The starting design is an antibody Fv modelled against a GIY-YIG domain-containing protein from Caudoviricetes. Its VH loops cover a target strand and a neighboring helix, while VL reaches another helix and the strand's end. All structures and binding effects described here are computed predictions, however plausible, and none is a measurement.

Target: MDSDSNAGVYVLRLEHGKWYVGYSADLAHRLDRHTRGGGAAGWTRTHKVLEVYAVVRGVGKDYEREATLSLMRQCGWENVRGAGWCCEYLAHPPKALRS

Starting design: VH: QVQLQQSGAELVKPGASVKLSCKASGYFTFFAINYWVKQRPGQGLEWIGEILPSPGNTNFNEKFKSKATLTVDKSSSTAYMQLSSLTSEDSAVYYCTRDFNFKYWGQGTLVTVSA VL: DIQMTQSPASLSVSVGETVTITCRASENIGNYLAWYQQKQGKSPQLLVYAAKKLADGVPSRFSGSGSGTQYSLKINSLQSEDFGSYYCQHTLTIVSTFGGGTKLEIK

This is the structural model for those sequences.
């Protein structure tokens, strides 16, 4: 009950035209960590958080995946990380971007 | 550069229903959430609820859960709010807004419930 | 639900004065707080988001501050176009709530 009210997907706008999409069961704590720079590793350390661009509550990891792919199509896969694509270096575009 | 155009003023009788619309122009995104806000004359703002255009999930202020129904027609980029079982307490201006931090606001729709 | 307590409810001031409006949240909202200005007969407009960031086109005489449960909007050197109502809002949890508003009136 209470976890659903504070759970969801968030989208961060980062330095250098980069983006990050994440899921959290506790949005308040996760977003606080990102905006204070705490827990930054890889992508969000290299490209610091400029703002929380969107927060979508009451959705799960399937939504996180689709939001990540949608943003990759809009902004270029090289510029977006999230869901299962969290490595700072991706050698190839995700196969899921087809169609 | 999103513009929100809301439907015109409504004068309705108690007990009736009304369906308000909010048409977005400009950019449409996967995570563009539509929100609705109530403002009674001379009073503050109340958050009613939100709807995701895909997959259509809604969330409500508990106060409005049985009063308001939210839908979206993605093909016309139009969000709708239906208010049911109207009373004088429902007389207000209703705003649609879009995106996190309520960045874009419609012009408001005045609903007057009068016998 | 997170309750937002905004003060003062109204304020009578002159052009050129500096004004501070406060919002207190019933629990930590992690700087996910926005401020809106609403002029008479108009829709609200975003002034500040993320507690401290000015929205595009907002004059630098406006500033937001605070953290945790305590937040403020400051208007330096008030202009005649600044009169109207101001609202805070938290934007973090599903049920987003507004403060009660502050009506800023010309003396």
């Amino acid at each position: 009950m209470d976890s659903d009210s504070n759970a969801g997907v968030y989208v961060l706008r980062l330095e250098h035209g980069k983006w990050y999409v994440g899921y959290s069961a506790d949005l308040a704590h996760r977003l606080d960590r990102h905006t204070r720079g705490g827990g930054a590793a890889g992508w969000t350390r290299t490209h610091k958080v400029l703002e929380v661009y969107a927060v979508v509550r009451g959705v799960g990891k399937d939504y996180e995946r689709e939001a990540t792919l949608s943003l990759m199509r809009q902004c270029g896969w090289e510029n977006v990380r999230g869901a299962g694509w969290c490595c700072e270096y991706l050698a190839h575009p995700p196969k899921a971007l087809r169609s | 550069q999103v513009q929100l155009q809301q439907s015109g003023a409504e004068l309705v009788k108690p007990g009736a229903s009304v369906k308000l619309s909010c048409k977005a122009s400009g950019y449409f995104t996967f995570f563009a959430i539509n929100y609705w806000v109530k403002q009674r004359p001379g009073q503050g703002l109340e958050w009613i609820g939100e709807i995701l255009p895909s997959p259509g999930n809604t969330n409500f202020n508990e106060k409005f859960k049985s009063k308001a129904t939210l839908t979206v027609d993605k093909s016309s980029s139009t969000a709708y709010m239906q208010l049911s079982s109207l009373t004088s307490e429902d007389s207000a201006v209703y705003y649609c807004t879009r995106d996190f931090n309520f960045k874009y606001w419609g012009q408001g729709t005045l609903v007057t419930v009068s016998a | 639900d997170i309750q937002m307590t905004q003060s003062p409810a109204s304020l009578s001031v002159s052009v050129g004065e500096t004004v501070t409006i406060t919002c207190r949240a019933s629990e930590n909202i992690g700087n996910y707080l926005a401020w809106y200005q609403q002029k008479q007969g108009k829709s609200p407009q975003l002034l500040v988001y993320a507690a401290k960031k000015l929205a595009d086109g907002v004059p630098s005489r406006f500033s937001g501050s605070g953290s945790g449960t305590q937040y403020s909007l400051k208007i330096n050197s008030l202009q005649s176009e600044d009169f109207g109502s101001y609202y805070c809002q938290h934007t973090l949890t599903i049920v987003s709530t507004f403060g009660g508003g502050t009506k800023l009136e010309i003396k």

Numbering is sequential along each chain; antibody residues are marked VH or VL, and all others are the target's. VH Phe30 and VH Phe31 rest on the surface around target Tyr53, Tyr63 and Leu71, VH Phe100 lies along Val52 to Val55, and the VL CDR-L3 meets Arg57. Each trial is compared with the reference, the best design so far.

## Trial 1: VH 31

Isoleucine goes in place of VH Phe31, which packs against target Val11, Tyr53, Ala54 and Leu71. The mutation is strongly disfavored by the calculation, and no reliable pose emerges. The starting interface may depend on the ring to fill this hydrophobic patch.

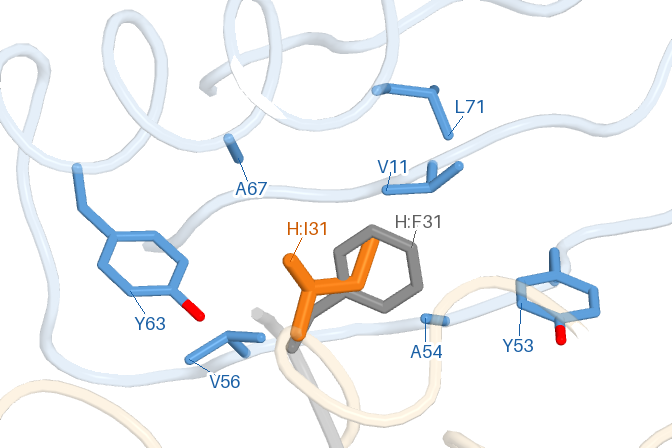
Isoleucine in place of VH Phe31 near target Val11, Tyr53 and Leu71, with the old side chain gray, the new one orange and target residues blue. The close-ups each come from a single predicted structure, whose polar contacts are dashed; the discussion ignores those that don't recur across predictions.

## Trial 2: VL 30 and 94

This trial puts valine in place of VL Gly30, which grazes target Asp32, and tyrosine in place of VL Ile94, which contacts Ser5 and Arg57. The calculation favors the pair, and it becomes the reference. The valine packs against Asp32 and hydrogen-bonds to Thr35 through its backbone, while the tyrosine lies against Arg57. Either the added bulk or the ring beside arginine could explain the gain.

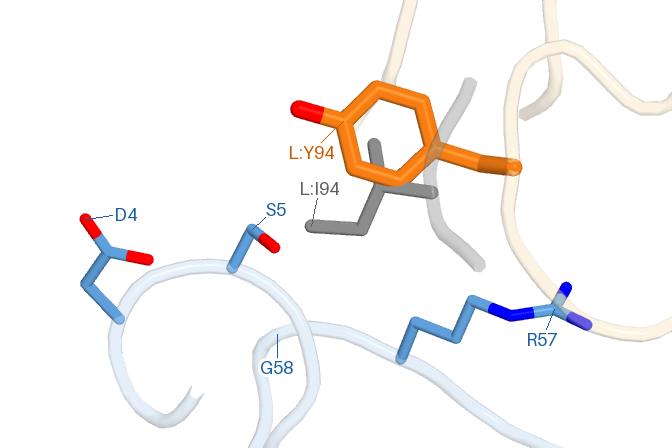
Tyrosine in place of VL Ile94, with target Ser5 and Arg57.

## Trial 3: VH 54 and 100, VL 91

Isoleucine is tried in place of VH Ser54, leucine in place of VH Phe100, and glutamine in place of VL Thr91. The original residues respectively brush target Tyr63, pack against Val52 and Val55, and make a backbone hydrogen bond to Arg57. The set is heavily disfavored and yields no dependable pose. Losing the ring along the strand is one possible cause.

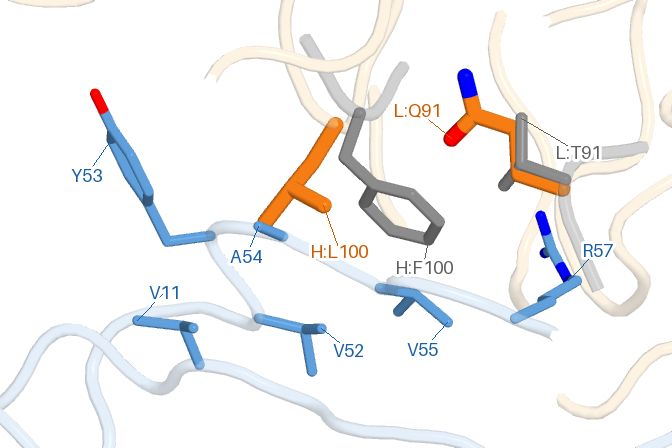
Leucine in place of VH Phe100 and glutamine in place of VL Thr91, overlaid on the reference pose near target Val52, Val55 and Arg57.

## Trial 4: VH 55

Arginine goes in place of VH Pro55, a CDR-H2 residue only lightly touching target Tyr63. Favored by the calculation, it is carried forward. The arginine forms salt bridges with Asp62 and Glu66 and packs against Tyr63, which also gains a hydrogen bond from VH Ser54. A long, positive side chain appears to complement this acidic helix face.

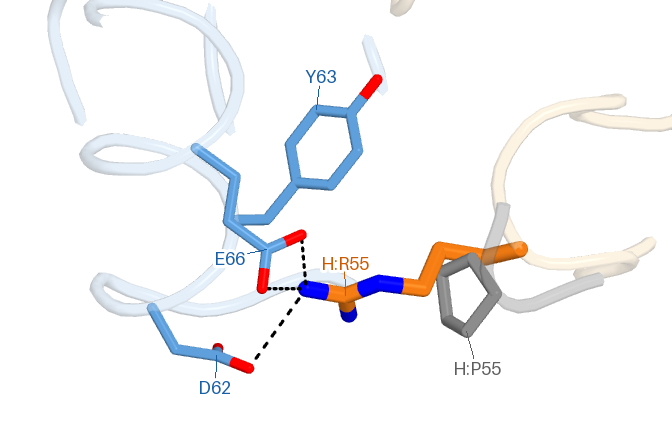
Arginine in place of VH Pro55, with target Asp62, Tyr63 and Glu66.

## Trial 5: VH 52

Phenylalanine is tried in place of VH Leu52, which sits against target Val56 and Tyr63. The calculation disfavors it. The ring keeps only the Val56 contact, and although VH Phe28 gains packing, VH Ile33 leaves Val56 and VH Phe30 loses its bond to Tyr63. The larger side chain probably displaces its neighbors.

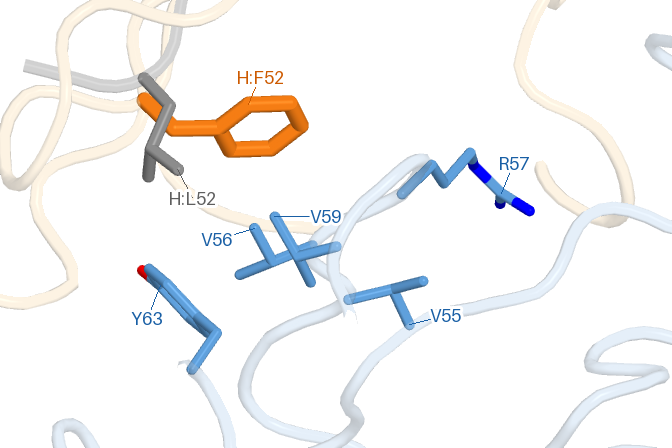
Phenylalanine in place of VH Leu52, with target Val56 and Tyr63.

## Trial 6: VH 31 and 100, VL 32

Aspartate goes in place of VH Phe31 on the hydrophobic patch, and tyrosine in place of VH Phe100 on the strand. With them comes methionine in place of VL Tyr32, which packs against target Leu31 and Val52 and hydrogen-bonds to Thr35 and the Leu31 backbone. The combination is disfavored. The pose shifts: the aspartate bonds to Tyr63, the tyrosine adds Ala54, and the methionine touches Ala28 and Leu31 without hydrogen bonding. Putting charge beside a nonpolar patch is a likely cost.

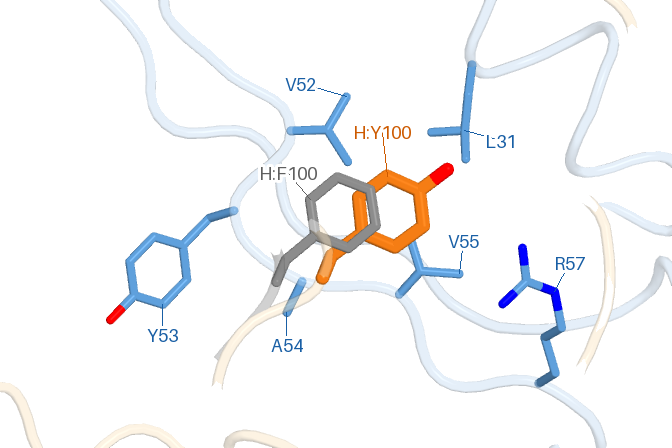
Tyrosine in place of VH Phe100, with target Val52, Ala54 and Val55.

## Trial 7: VH 34 and 55, VL 30

The mutations are isoleucine in place of VH Asn34, which has no stable target contact; aspartate in place of VH Arg55, the partner of target Asp62 and Glu66; and isoleucine in place of VL Val30, which contacts Asp32 and Thr35. The calculation strongly disfavors them. Neither new VH residue engages the target, while VL Ile30 packs against Ala28 and Asp32. Charge reversal is the likeliest cause, since it trades salt bridges for probable repulsion.

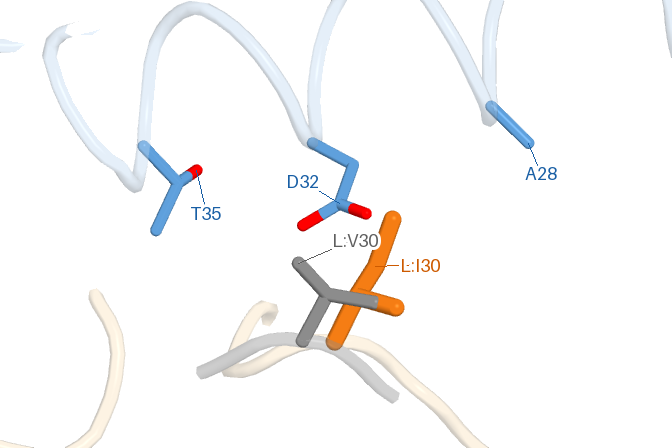
Isoleucine in place of VL Val30, with target Ala28, Asp32 and Thr35.

## Trial 8: VH 100, VL 32 and 91

Tyrosine in place of VH Phe100, on the strand, is combined with glutamine in place of VL Tyr32, by target Leu31, Thr35 and Val52, and serine in place of VL Thr91, now only grazing Arg57. This set is favored, and all of it enters the reference. The tyrosine again adds Ala54, the glutamine rests on Ala28, and the serine backbone bonds to Arg57. VL Val30 gains Ala28 and His29, and VL Asn31 bonds to Asp32. A slimmer residue at VL 32 may let CDR-L1 settle against the helix, though the individual contributions are unresolved.

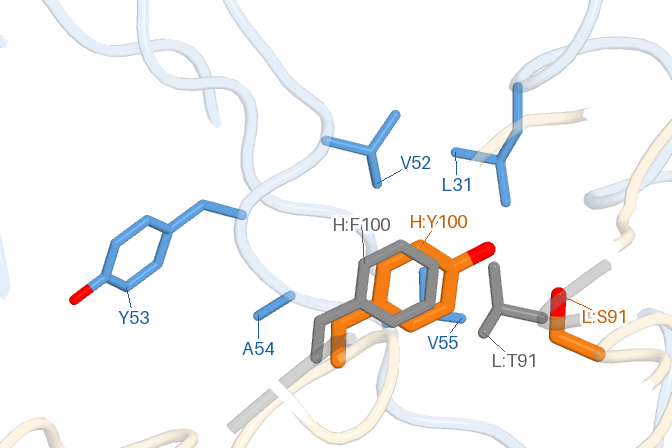
Tyrosine in place of VH Phe100 and serine in place of VL Thr91, with target Leu31 and Val52 to Val55.

## Trial 9: VH 103, VL 92 and 93

Asparagine is tried in place of VH Lys103, tyrosine in place of VL Leu92, and leucine in place of VL Thr93. The originals respectively form a salt bridge with target Glu51, bond to Arg57 through the backbone, and touch Ser5. The variant is disfavored by the calculation. The asparagine makes no lasting contact, the tyrosine meets Ala28, and the leucine touches Asn6 and takes over the Arg57 bond. The lost salt bridge plausibly contributes.

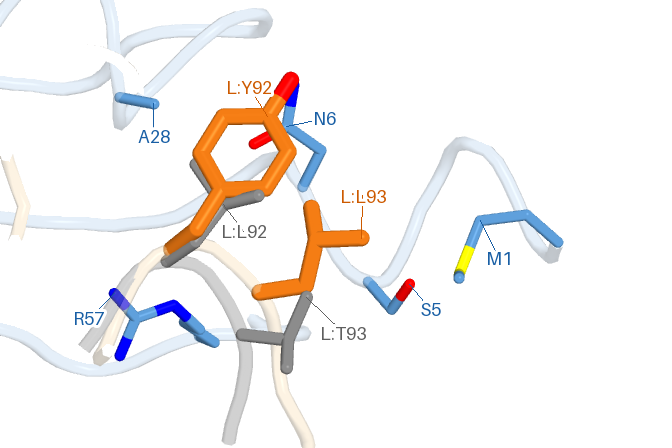
Tyrosine in place of VL Leu92 and leucine in place of VL Thr93, with target Asn6, Ala28 and Arg57.

## Trial 10: VH 30 and 31

Tyrosine goes in place of VH Phe30, which lies along target Tyr63, Glu66, Ala67 and Ser70, and lysine in place of VH Phe31 on the hydrophobic patch. The calculation disfavors the pair by a wide margin and finds no credible pose. As with aspartate, burying a charge at VH 31 is probably costly.

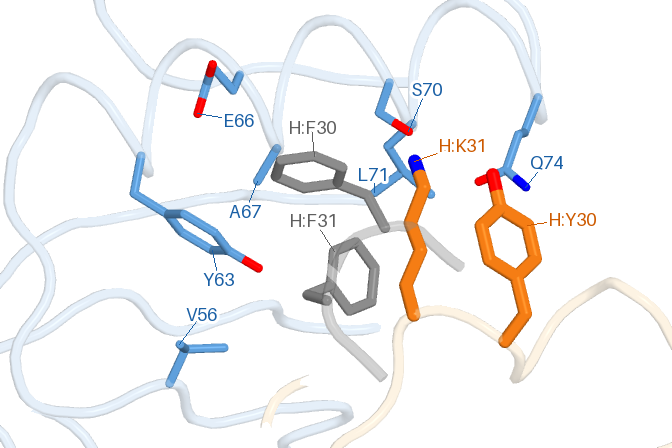
Tyrosine in place of VH Phe30 and lysine in place of VH Phe31, overlaid on the reference pose near target Tyr63, Ala67 and Leu71.

## Trial 11: VL 30

Isoleucine is tested alone in place of VL Val30, which packs against target Ala28, His29 and Asp32. The calculation is essentially indifferent, so valine stays. The contacts are unchanged, suggesting that the extra carbon adds little and that the VH mutations drove the loss in trial 7.

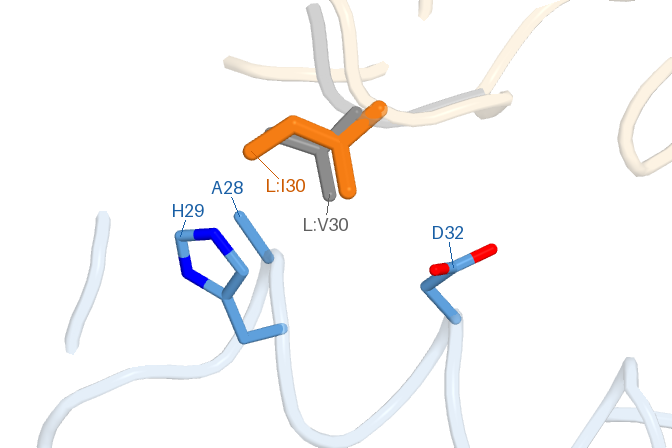
Isoleucine in place of VL Val30, with target Ala28, His29 and Asp32.

## Trial 12: VH 31, VL 96

Isoleucine in place of VH Phe31, on the hydrophobic patch, is paired with tyrosine in place of VL Ser96, which has no persistent target contact. The pair is favored and becomes the reference. The tyrosine hydrogen-bonds to target Arg57, and the isoleucine packs against Ala67 and Leu71, its backbone bonding to Tyr63. CDR-H1 rearranges, with VH Thr29 engaging Tyr53 and VH Phe30 leaving Tyr63 and Glu66. The contrast with trial 1 suggests that isoleucine needs support from the new tyrosine or the mutations accumulated since.

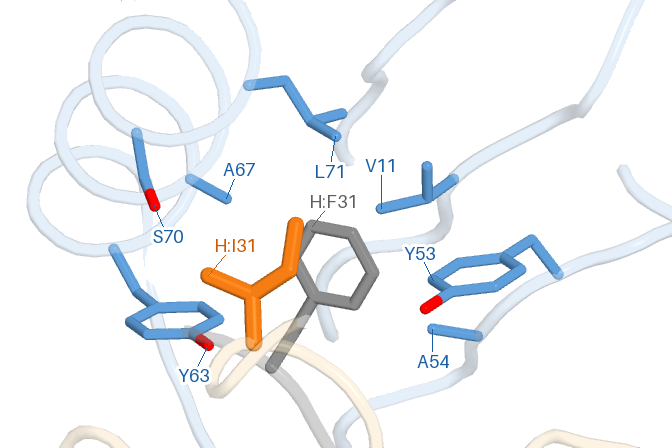
Isoleucine in place of VH Phe31, with target Tyr63, Ala67 and Leu71.

## Trial 13: VL 93

Asparagine goes in place of VL Thr93, now hydrogen-bonded to target Ser5 and Asn6. It is disfavored by the calculation. Both bonds disappear, and the backbone bond to Arg57 merely passes from VL Leu92 to the asparagine. Threonine's short hydroxyl-bearing side chain seems better placed for the target's N-terminal segment.

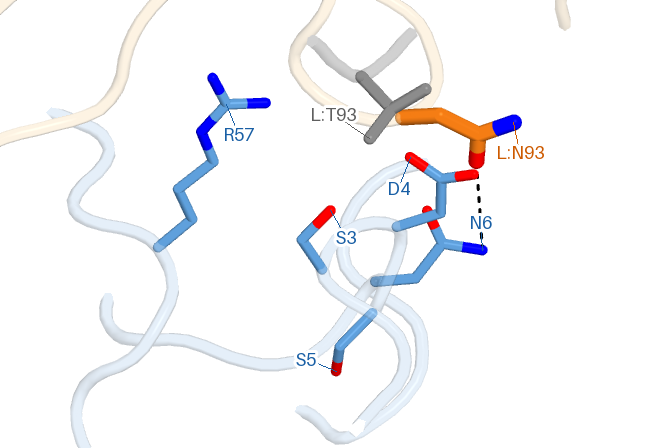
Asparagine in place of VL Thr93, with target Ser5, Asn6 and Arg57.

## Trial 14: VL 96

Tryptophan is tried in place of VL Tyr96, a hydrogen-bond partner of target Arg57. The calculation disfavors the change. Tryptophan packs against Arg57 without bonding, and hydrogen bonds to Asn6, Leu50 and Tyr63 lapse elsewhere. Aromatic bulk apparently cannot substitute for the hydroxyl.

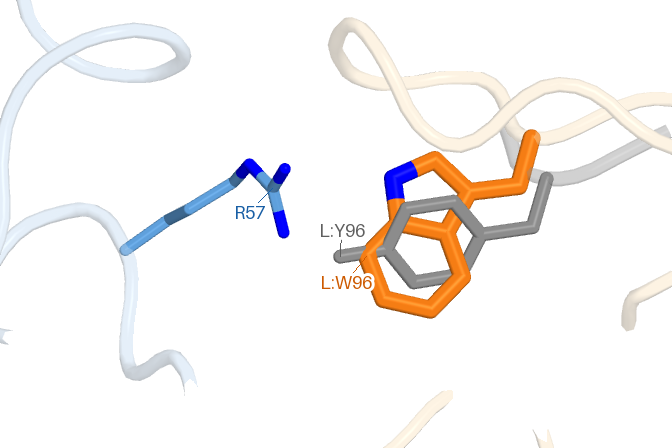
Tryptophan in place of VL Tyr96, with target Arg57.

## Trial 15: VH 28, VL 96

This trial combines leucine in place of VH Phe28, whose backbone bonds to target Gln74, with asparagine in place of VL Tyr96, beside Arg57. The result is disfavored. The leucine packs against Trp19, Tyr53, Leu71 and Gln74, but the asparagine loses contact, and VL Thr93 releases Ser5 and Asn6. Asparagine is probably too short to reach Arg57.

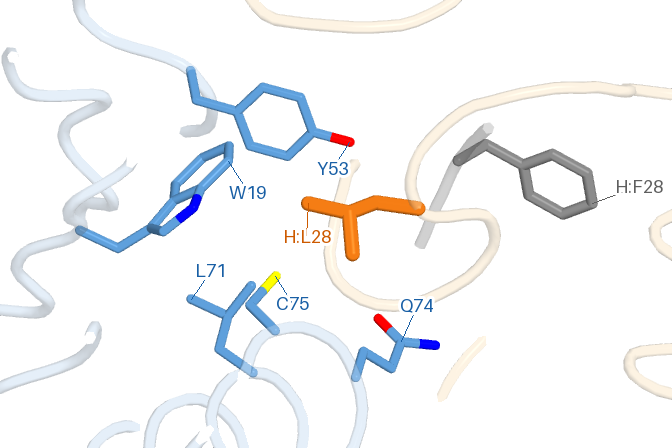
Leucine in place of VH Phe28, with target Trp19, Tyr53, Leu71 and Gln74.

## Trial 16: VH 99, VL 30

Isoleucine goes in place of VH Asp99, which touches target Tyr53, and threonine in place of VL Val30, against Ala28, His29 and Asp32. The calculation shows no clear preference, and the reference stands. Both positions keep their contacts. New packing by VH Thr29 may offset the loss of VH Ile31's contacts with Tyr63, Ala67 and Leu71.

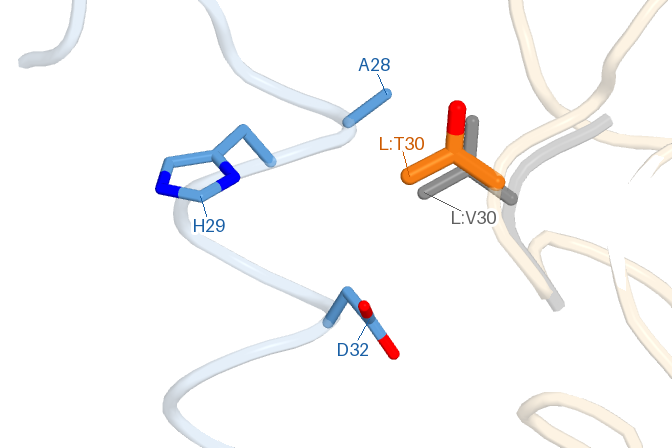
Threonine in place of VL Val30, with target Ala28, His29 and Asp32.

## What the predictions favor

The best design comes from trial 12, has a confidently modelled interface, and is strongly favored over the start. It carries VH Ile31, Arg55 and Tyr100, with VL Val30, Gln32, Ser91, Tyr94 and Tyr96.

Final design: VH: QVQLQQSGAELVKPGASVKLSCKASGYFTFIAINYWVKQRPGQGLEWIGEILPSRGNTNFNEKFKSKATLTVDKSSSTAYMQLSSLTSEDSAVYYCTRDYNFKYWGQGTLVTVSA VL: DIQMTQSPASLSVSVGETVTITCRASENIVNQLAWYQQKQGKSPQLLVYAAKKLADGVPSRFSGSGSGTQYSLKINSLQSEDFGSYYCQHSLTYVYTFGGGTKLEIK

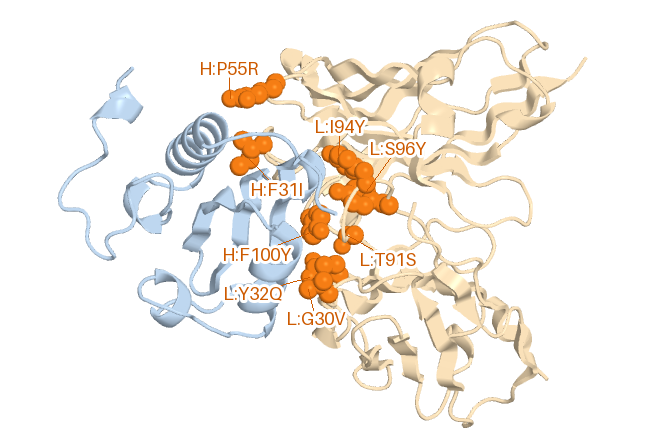
The final complex, with the target pale blue, the Fv pale orange and side chains that differ from the start shown as orange spheres.

The predictions favor positive charge at VH 55, facing target Asp62 and Glu66, and probably at VH 103, facing Glu51. They favor an aromatic ring at VH 100 along Val52 to Val55, leucine at VH 52, and a hydrophobic residue at VH 31 near Leu71, where isoleucine is accepted only in the later context. Around Arg57 and the N-terminal segment, they favor backbone hydrogen bonds from CDR-L3 and the hydroxyls of VL Tyr96 and VL Thr93. VL 30 accepts valine, isoleucine or threonine.

The changes to avoid, on these predictions, are phenylalanine at VH 52 and replacements that break the hydrogen bonds at VL 93 or VL 96. Charge at VH 31 and an acid at VH 55 also look unfavorable, although both were tried only alongside other mutations.